Target, an antibiotic biosynthesis monooxygenase from Pseudaminobacter soli: MQAQPDSRSVYRIDKFIVPPPARDEFMAKVLETHEWLWTMEGCLQNLVLEQVSGTGRYNVVTVVEWADAASLEKATAAMLHKRERDGFDPREMLARLGIVADLANYGTCAMTGHSPGP

Starting design, a 63-residue minibinder: DDDDDFFPFLFILGLLLALAAITPPGSPRMERVKRLIREFMERYPDYFRDDDFGDEFRRYLEQ

The predicted pose of the binder on its target:
């Protein structure tokens, strides 16, 4: 039938360039949102990371791991239906605070670590 | 103290993009994903008026 895993994690990784004056306000909002994410079924990993060294441009990175497409769909619907304000425009907040955001989702690449030689 | 929905919006945006990208066209899940996309865009119409993500979502809705 099939010999491969049926579920593959989807990683949501958001990267931000956060100016120092915006750091406290931004981090408070991020932590609040990520604390709520722990209540969602299928949230396997939930990290809010701040750069401690290096020359990378993104000083805040968040990582959320979702167990599979079904969990991702459920979380999306729940978050959408939890919605609290209409008319809010997140782009205006990012521009006002001078924050650059780079948002992407990642899937795990298939690796070849199988190789059971005869 | 929670008069700002900034991060839930960004999370929903990314989750919907991921769902649409990994869901087979014409599948039952894609039909559910399309409904979520439509609902999301209707809540934030000004955001998606001139936005590349809005264009991508509209392409999914039309398939």
């Amino acid at each position: 039938m099939q010999a491969q895993p049926d579920s593959r994690s989807v990683y949501r990784i958001d990267k931000f360039i956060v100016p120092p004056p915006a750091r406290d306000e931004f981090m408070a909002k991020v932590l609040e949102t990520h604390e709520w994410l722990w209540t969602m079924e299928g949230c396997l990993q939930n990290l809010v990371l701040e750069q401690v060294s290096g020359t990378g441009r993104y000083n805040v990175v968040t990582v959320v791991e979702w167990a599979d497409a079904a969990s991702l769909e459920k979380a999306t619907a729940a978050m959408l239906h939890k919605r609290e304000r209409d008319g809010f425009d997140p782009r205006e907040m990012l521009a006002r605070l001078g924050i650059v955001a780079d948002l992407a989702n990642y899937g795990t690449c298939a690796m070849t670590g199988h190789s059971p030689g005869p | 103290d929670d008069d700002d929905d900034f991060f839930p919006f960004l999370f929903i945006l990314g989750l919907l993009l991921a769902l649409a990208a990994i869901t087979p066209p014409g599948s039952p899940r894609m039909e559910r994903v399309k409904r979520l996309i439509r609902e999301f865009m209707e809540r934030y119409p000004d955001y998606f008026r001139d936005d590349d993500f809005g264009d991508e979502f509209r392409r999914y809705l039309e398939q």

The binder's first helix lay across a largely hydrophobic site that included target Phe16, Phe26, Trp66, Met79 and Met93, with target Lys29 and Arg85 near its acidic N-terminus. Its second helix ran beside the target from Ala69 to Arg83, and its third reached target Arg91. Every structure and outcome here was computed, and none was measured.

## Mutant 1: position 11

Binder Phe11 to Asn was predicted to be tolerated, ranking about level with the starting design. The ring had touched target Thr33, His34, Leu37 and Met79, and of these Asn kept only Met79. New salt bridges, from binder Asp2 to target Arg85 and binder Arg29 to target Asp6, may have compensated. The starting sequence remained the working design.

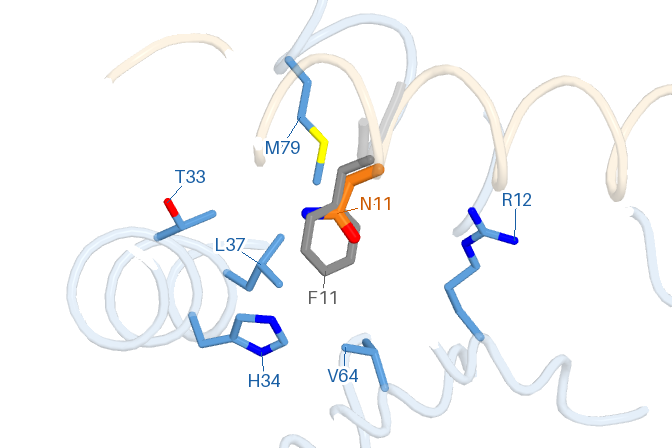
Binder Phe11 (old side chain, gray) to Asn (new, orange), with target Thr33, His34, Leu37 and Met79 in blue. Dashes in these pictures mark polar contacts in a single prediction; a bond that most other predictions lack is treated as absent in the text.

## Mutant 2: positions 36 and 50

Binder Leu36 to Glu with Asp50 to Pro ranked far worse, and the complex could not be modelled reliably. Leu36 had rested against target Ala77, a nonpolar partner ill suited to a carboxylate. Asp50 had no consistent partner, but proline could have distorted its loop, so either mutation might have been responsible.

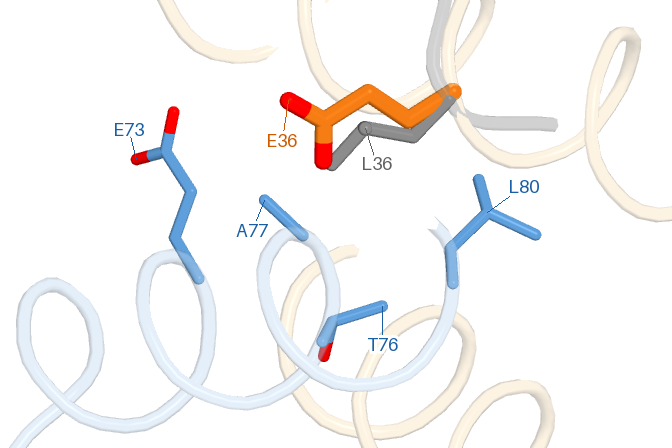
Binder Leu36 to Glu, overlaid on the earlier pose near target Thr76, Ala77 and Leu80.

## Mutant 3: positions 29 and 47

Predicted affinity was lower with binder Arg29 to Glu and Tyr47 to Thr. Arg29 had formed a salt bridge with target Glu73, whereas Glu, now of matching charge, found no stable partner. Thr47 stayed against target Arg91 and added a hydrogen bond to target Asp89. The charge reversal was a plausible cause, though it was not tested alone.

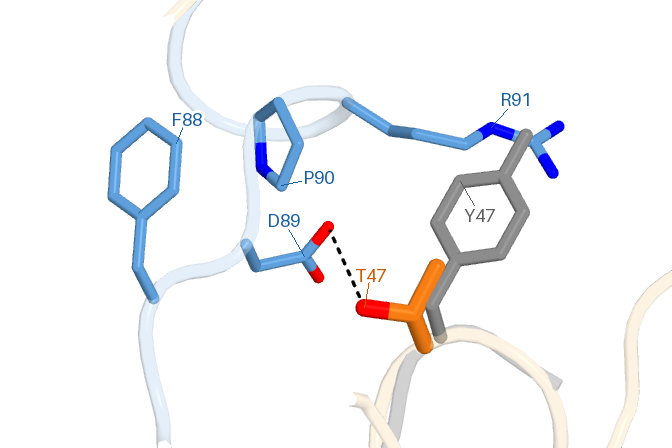
Binder Tyr47 to Thr beside target Asp89, Pro90 and Arg91.

## Mutant 4: positions 5 and 44

Combining binder Asp5 to Gln with Tyr44 to Met was predicted to be very damaging and left the binding mode uncertain. Asp5 had lain against target Arg85 and Phe88, while Tyr44 grazed those residues and Arg83. Removing a negative charge near these arginines may have hurt, as may losing the aromatic ring.

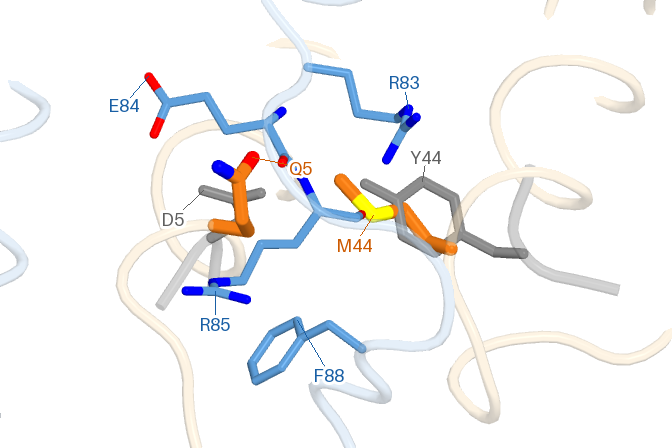
Binder Asp5 to Gln and Tyr44 to Met, overlaid on the earlier pose near target Arg83, Arg85 and Phe88.

## Mutant 5: positions 2 and 29

Binder Asp2 to Glu plus Arg29 to Lys ranked much worse, with no dependable placement on the target. Asp2 had made no lasting contact, while Arg29 had met target Ala69 and Glu73. Lysine keeps the charge but lacks arginine's broad hydrogen-bonding group; even so, the contacts hardly explained so large a drop.

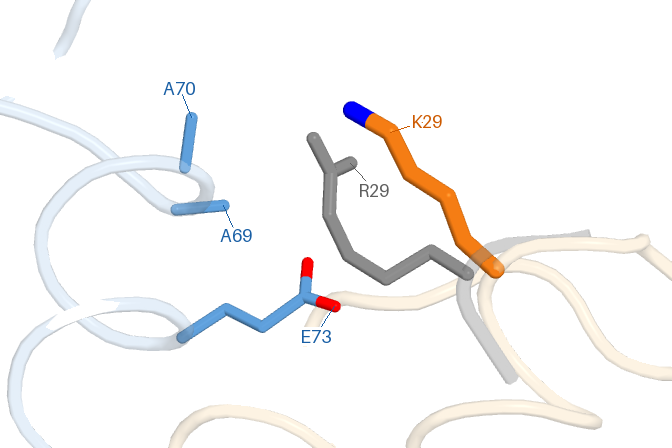
Binder Arg29 to Lys, overlaid on the earlier pose near target Ala69, Ala70 and Glu73.

## Mutant 6: positions 18 and 32

The modelled interaction got much weaker with binder Ala18 to Pro and Arg32 to Lys, and no trustworthy pose emerged. Ala18 had touched target Asn105, and Arg32 had paired with target Glu73. Proline cannot donate a backbone hydrogen bond and may have kinked the main binding helix, although Lys32 could also have contributed.

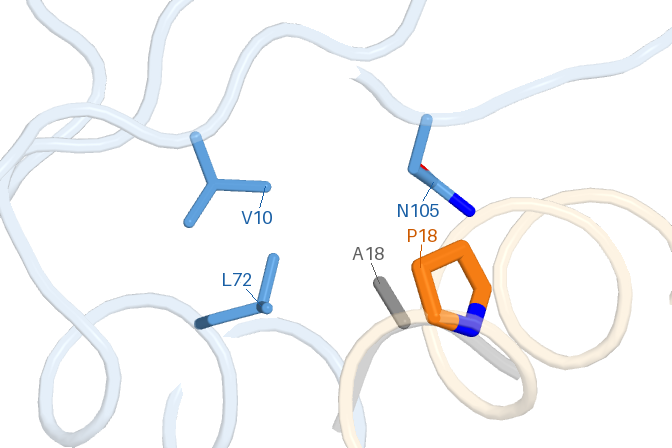
Binder Ala18 to Pro, overlaid on the earlier pose near target Val10, Leu72 and Asn105.

## Mutant 7: positions 9 and 47

Binder Phe9 to Leu with Tyr47 to Glu ranked worse, and its position on the target was uncertain. The original rings had leaned on target Pro90 and Arg91, respectively. Aromatic faces suit proline and arginine side chains, so removing both may have loosened the hold on this target loop.

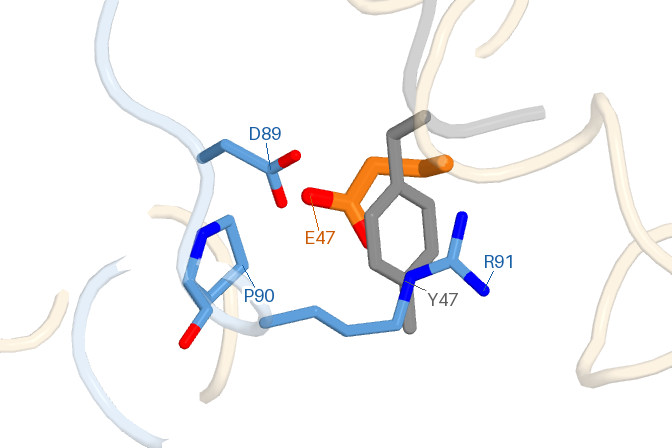
Binder Tyr47 to Glu near target Asp89, Pro90 and Arg91.

## Mutant 8: positions 3 and 5

Binder Asp3 to Leu with Asp5 to Glu was predicted to be advantageous and became the working design. Asp3 had only brushed target Lys29, but Leu nestled among target Glu25, Phe26, Lys29, Met93 and Leu97. The longer Glu5 stayed against target Phe88 and formed salt bridges with target Arg83 and Arg85. Both nonpolar burial and better charge pairing could have helped.

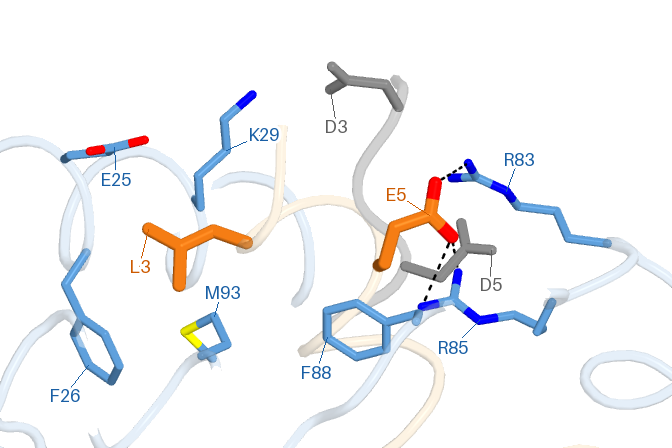
Binder Asp3 to Leu and Asp5 to Glu near target Phe26, Lys29, Arg83, Arg85 and Met93, with the old binder overlaid on the new pose.

## Mutant 9: positions 3 and 14

With binder Leu3 to Glu and Gly14 to Glu, predicted affinity was far lower. Glu3 gave up the contacts that Leu had made, consistent with that patch preferring a hydrophobic residue. Glu14 kept the backbone hydrogen bond to target Asn105 and reached target Arg12 and Leu103, though it may have crowded a space suited to glycine.

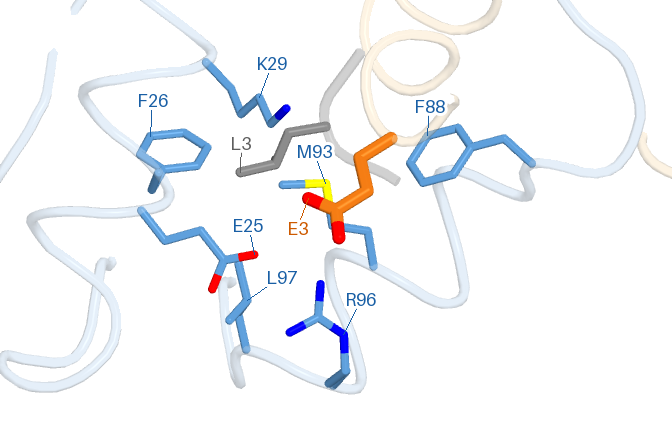
Binder Leu3 to Glu near target Glu25, Phe26, Lys29, Met93 and Leu97.

## Mutant 10: positions 15 and 29

The pairing of binder Leu15 to Ile and Arg29 to Met ranked worse. Ile15 kept target Trp66 but traded target Ala75 and Thr76 for Leu72. Met29 still touched target Glu73 but, being uncharged, could not preserve the salt bridge. Binder Glu5 also lost its bridge to target Arg85, so weaker charge pairing was one possible explanation.

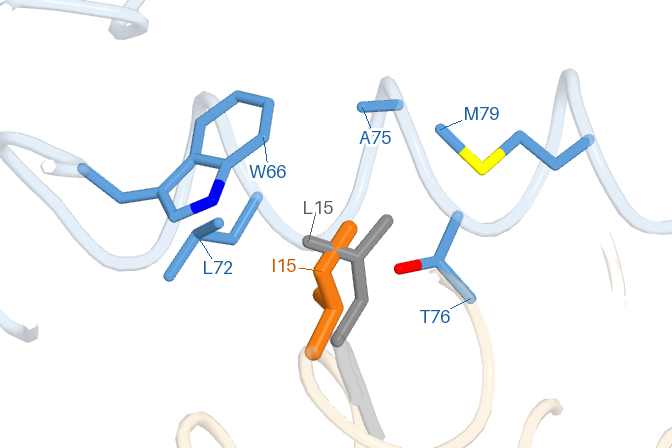
Binder Leu15 to Ile among target Trp66, Leu72, Ala75 and Thr76.

## Mutant 11: positions 4 and 7

Binder Asp4 to Glu and Phe7 to Met were together predicted to be highly damaging, leaving no credible docking arrangement. Asp4 had formed a salt bridge with target Lys29, and Phe7 had fitted against target Phe26, Lys29, Val30 and Thr33. Flexible methionine may have filled that space poorly, but its effect was not separated from Glu4's.

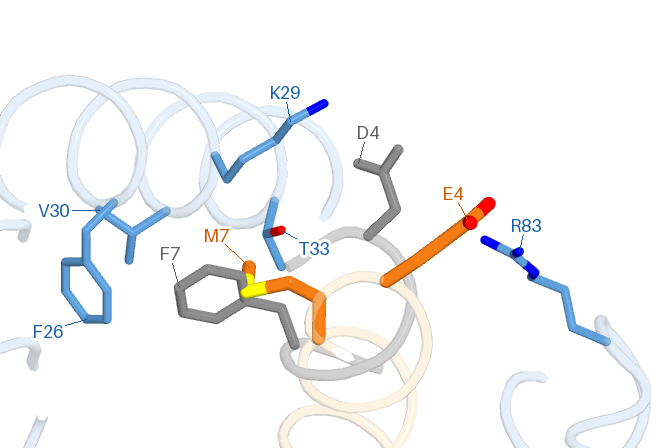
Binder Asp4 to Glu and Phe7 to Met, overlaid on the earlier pose near target Phe26, Lys29, Val30 and Thr33.

## Mutant 12: positions 11 and 13

Binder Phe11 to Val with Leu13 to Phe ranked far worse and could not be placed reliably. Phe11 had contacted target Thr33, His34, Leu37 and Met79, while Leu13 skimmed target Leu103. Since Asn11 had been tolerated earlier, losing the ring was not an obvious explanation. Valine's poor helix propensity or the bulk of Phe13 may have mattered more.

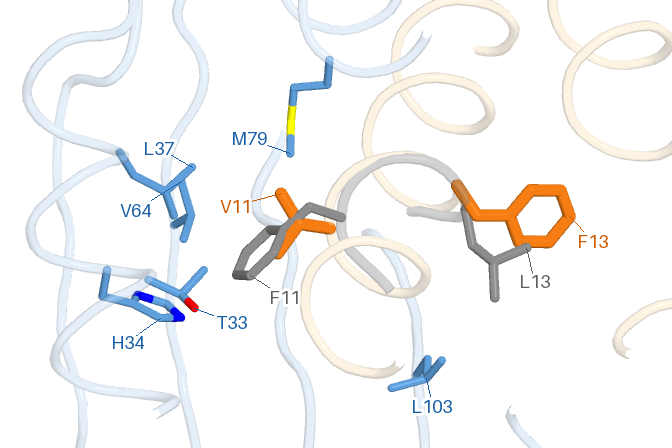
Binder Phe11 to Val and Leu13 to Phe, overlaid on the earlier pose near target Thr33, Leu37, Met79 and Leu103.

## Mutant 13: position 16

Binder Leu16 to Phe made the modelled interaction much weaker, and the pose became doubtful. Leu16 had sat against target Thr76. The larger, rigid ring may not have fitted there with the neighboring binder residues unchanged.

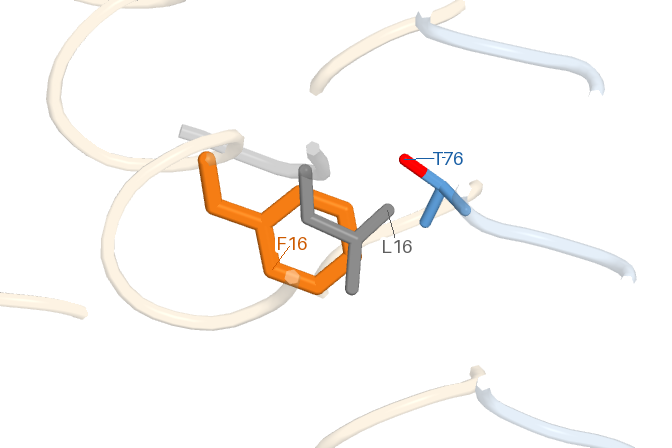
Binder Leu16 to Phe beside target Thr76.

## Mutant 14: position 32

Predicted affinity was lower for binder Arg32 to Glu. A salt bridge with target Glu73 gave way to a close approach of like charges, and binder Glu5 lost its bridge to target Arg83. As a single mutation, this gave fairly direct support for a positive charge facing target Glu73.

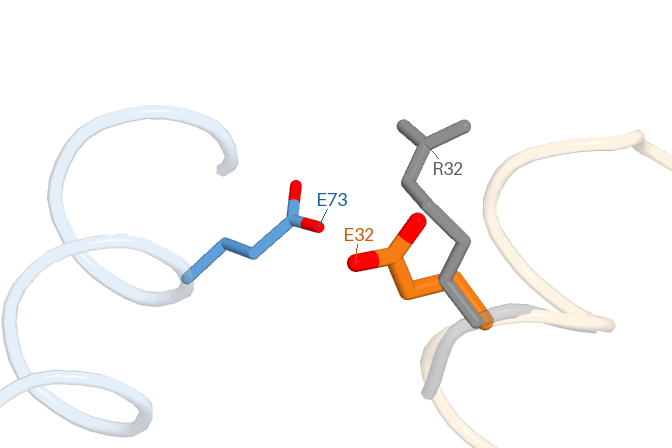
Binder Arg32 to Glu beside target Glu73.

## Mutant 15: positions 10 and 47

Binder Leu10 to Val with Tyr47 to Trp was predicted to be tolerated but brought no clear gain, so the working design stood. Val10 kept target Leu103 and the backbone hydrogen bond to target Arg12, but no longer reached target Phe16. Trp47 stayed on target Pro90 and Arg91, adding target Leu94 while losing a backbone hydrogen bond. Small gains and losses may have cancelled.

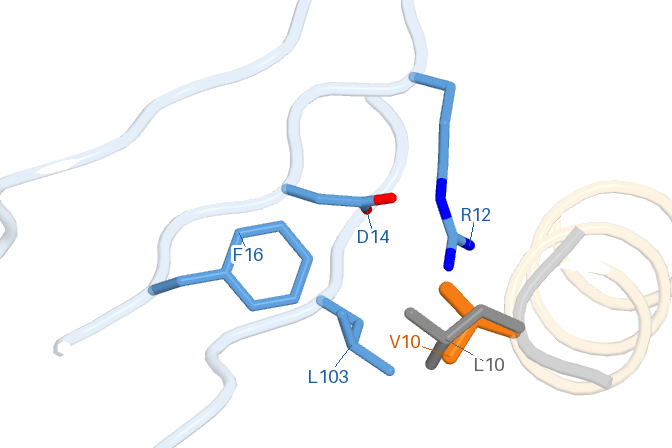
Binder Leu10 to Val near target Arg12, Asp14, Phe16 and Leu103.

## Mutant 16: positions 15 and 16

Binder Leu15 to Asn with Leu16 to Phe ranked far better and became the working design. Leu15 had contacted target Trp66, Ala75 and Thr76, whereas Asn formed hydrogen bonds with target Arg12 and Thr76. Binder Phe16 now lay against target Thr76 and Leu80.

Phe16 alone had ranked far worse in the same background, so Asn15 changed the result, perhaps by anchoring the helix where the ring could fit. Asn15 was never tested alone, leaving open whether it needed Phe16.

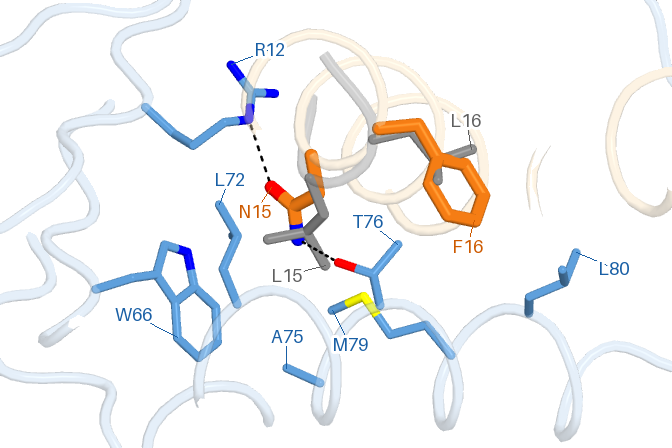
Binder Leu15 to Asn and Leu16 to Phe near target Arg12, Trp66, Thr76 and Leu80.

## Mutant 17: position 10

Binder Leu10 to Gln raised predicted affinity and was carried into the working design. Leu had pressed against target Phe16 and Leu103, while Gln made only light contact with these and with target Arg12, Asp14 and Ala101. An amide may have suited this partly charged spot, and binder Phe11 newly reached target Trp36, but the contacts did not clearly explain the gain.

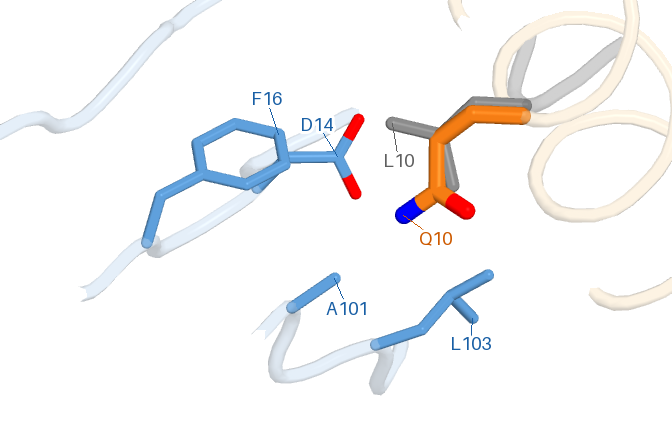
Binder Leu10 to Gln near target Asp14, Phe16, Ala101 and Leu103.

## Mutant 18: positions 43 and 47

Binder Arg43 to Tyr with Tyr47 to Gln ranked about the same and was not adopted. Arg43 had hydrogen-bonded to the target backbone at Leu80, Arg83 and Arg85 and formed a salt bridge with target Asp86; Tyr simply lay against target Leu80. Gln47 retained target Pro90 and Arg91. The arginine's network therefore looked dispensable in this combination.

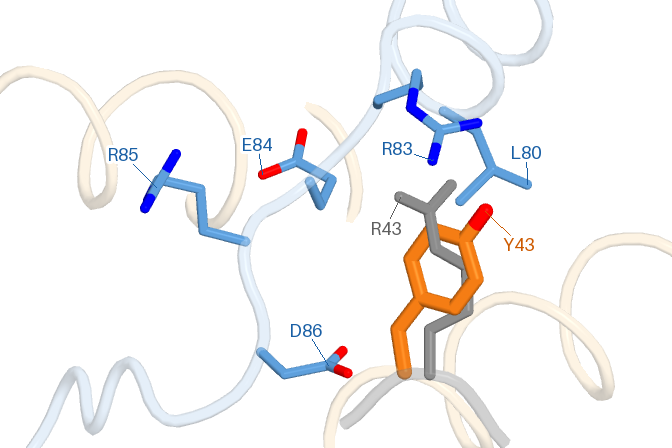
Binder Arg43 to Tyr near target Leu80, Arg83, Arg85 and Asp86.

## Mutant 19: positions 5 and 10

The modelled interaction got weaker with binder Glu5 to Asp and Gln10 to Leu. The shorter Asp5 kept the salt bridge to target Arg83 but lost the one to Arg85. Leu10 made firmer contacts with target Asp14, Phe16 and Leu103, yet leucine had already ranked below glutamine here, so the cost of Asp5 itself remained unclear.

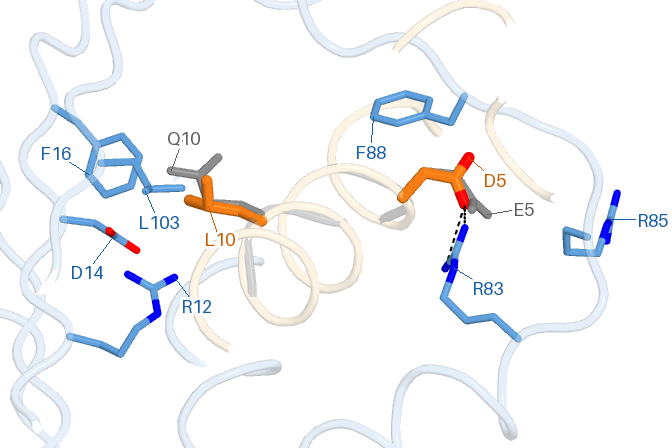
Binder Glu5 to Asp and Gln10 to Leu near target Asp14, Phe16, Arg83, Arg85 and Leu103.

## The final design

Mutant 17 was the best overall, ranking far better than the start with a confidently predicted interface. It carried Asp3 to Leu, Asp5 to Glu, Leu10 to Gln, Leu15 to Asn and Leu16 to Phe.

Final sequence: DDLDEFFPFQFILGNFLALAAITPPGSPRMERVKRLIREFMERYPDYFRDDDFGDEFRRYLEQ

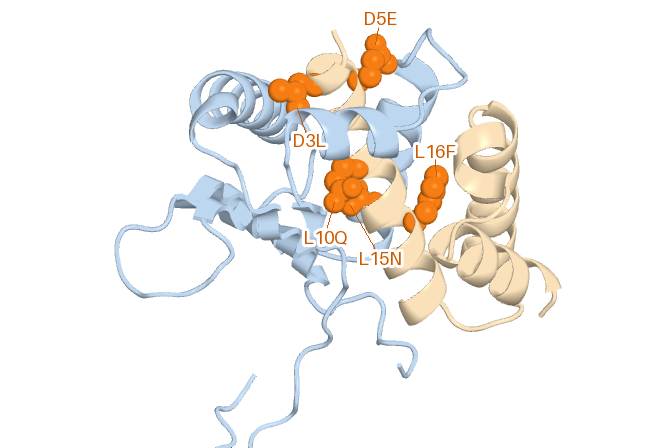
The final complex, with the target pale blue, the binder pale orange and the side chains that differ from the start as orange spheres.

## What the target wanted

The predictions favored a first helix with hydrophobic side chains, including binder Leu3, Phe6 and Phe7, covering the target surface around Phe26 and Met93. They also favored polar residues within that helix: Gln at binder position 10, and Asn at 15 bonding to target Arg12 and Thr76, accompanied by Phe at 16 against target Leu80. The best design matched charges at the edges, with binder Glu5 facing target Arg83 and Arg85, and binder Arg29 and Arg32 facing target Glu73. Binder positions 11, 43 and 47 accepted some substitutions despite their contacts.

The clearest things to avoid, according to the predictions, were Glu at binder position 32 and Phe at 16 while Leu remained at 15. Paired mutations also cautioned, less conclusively, against Glu at binder positions 3, 14 or 36, Pro at 18, and replacing Phe7 or Arg29.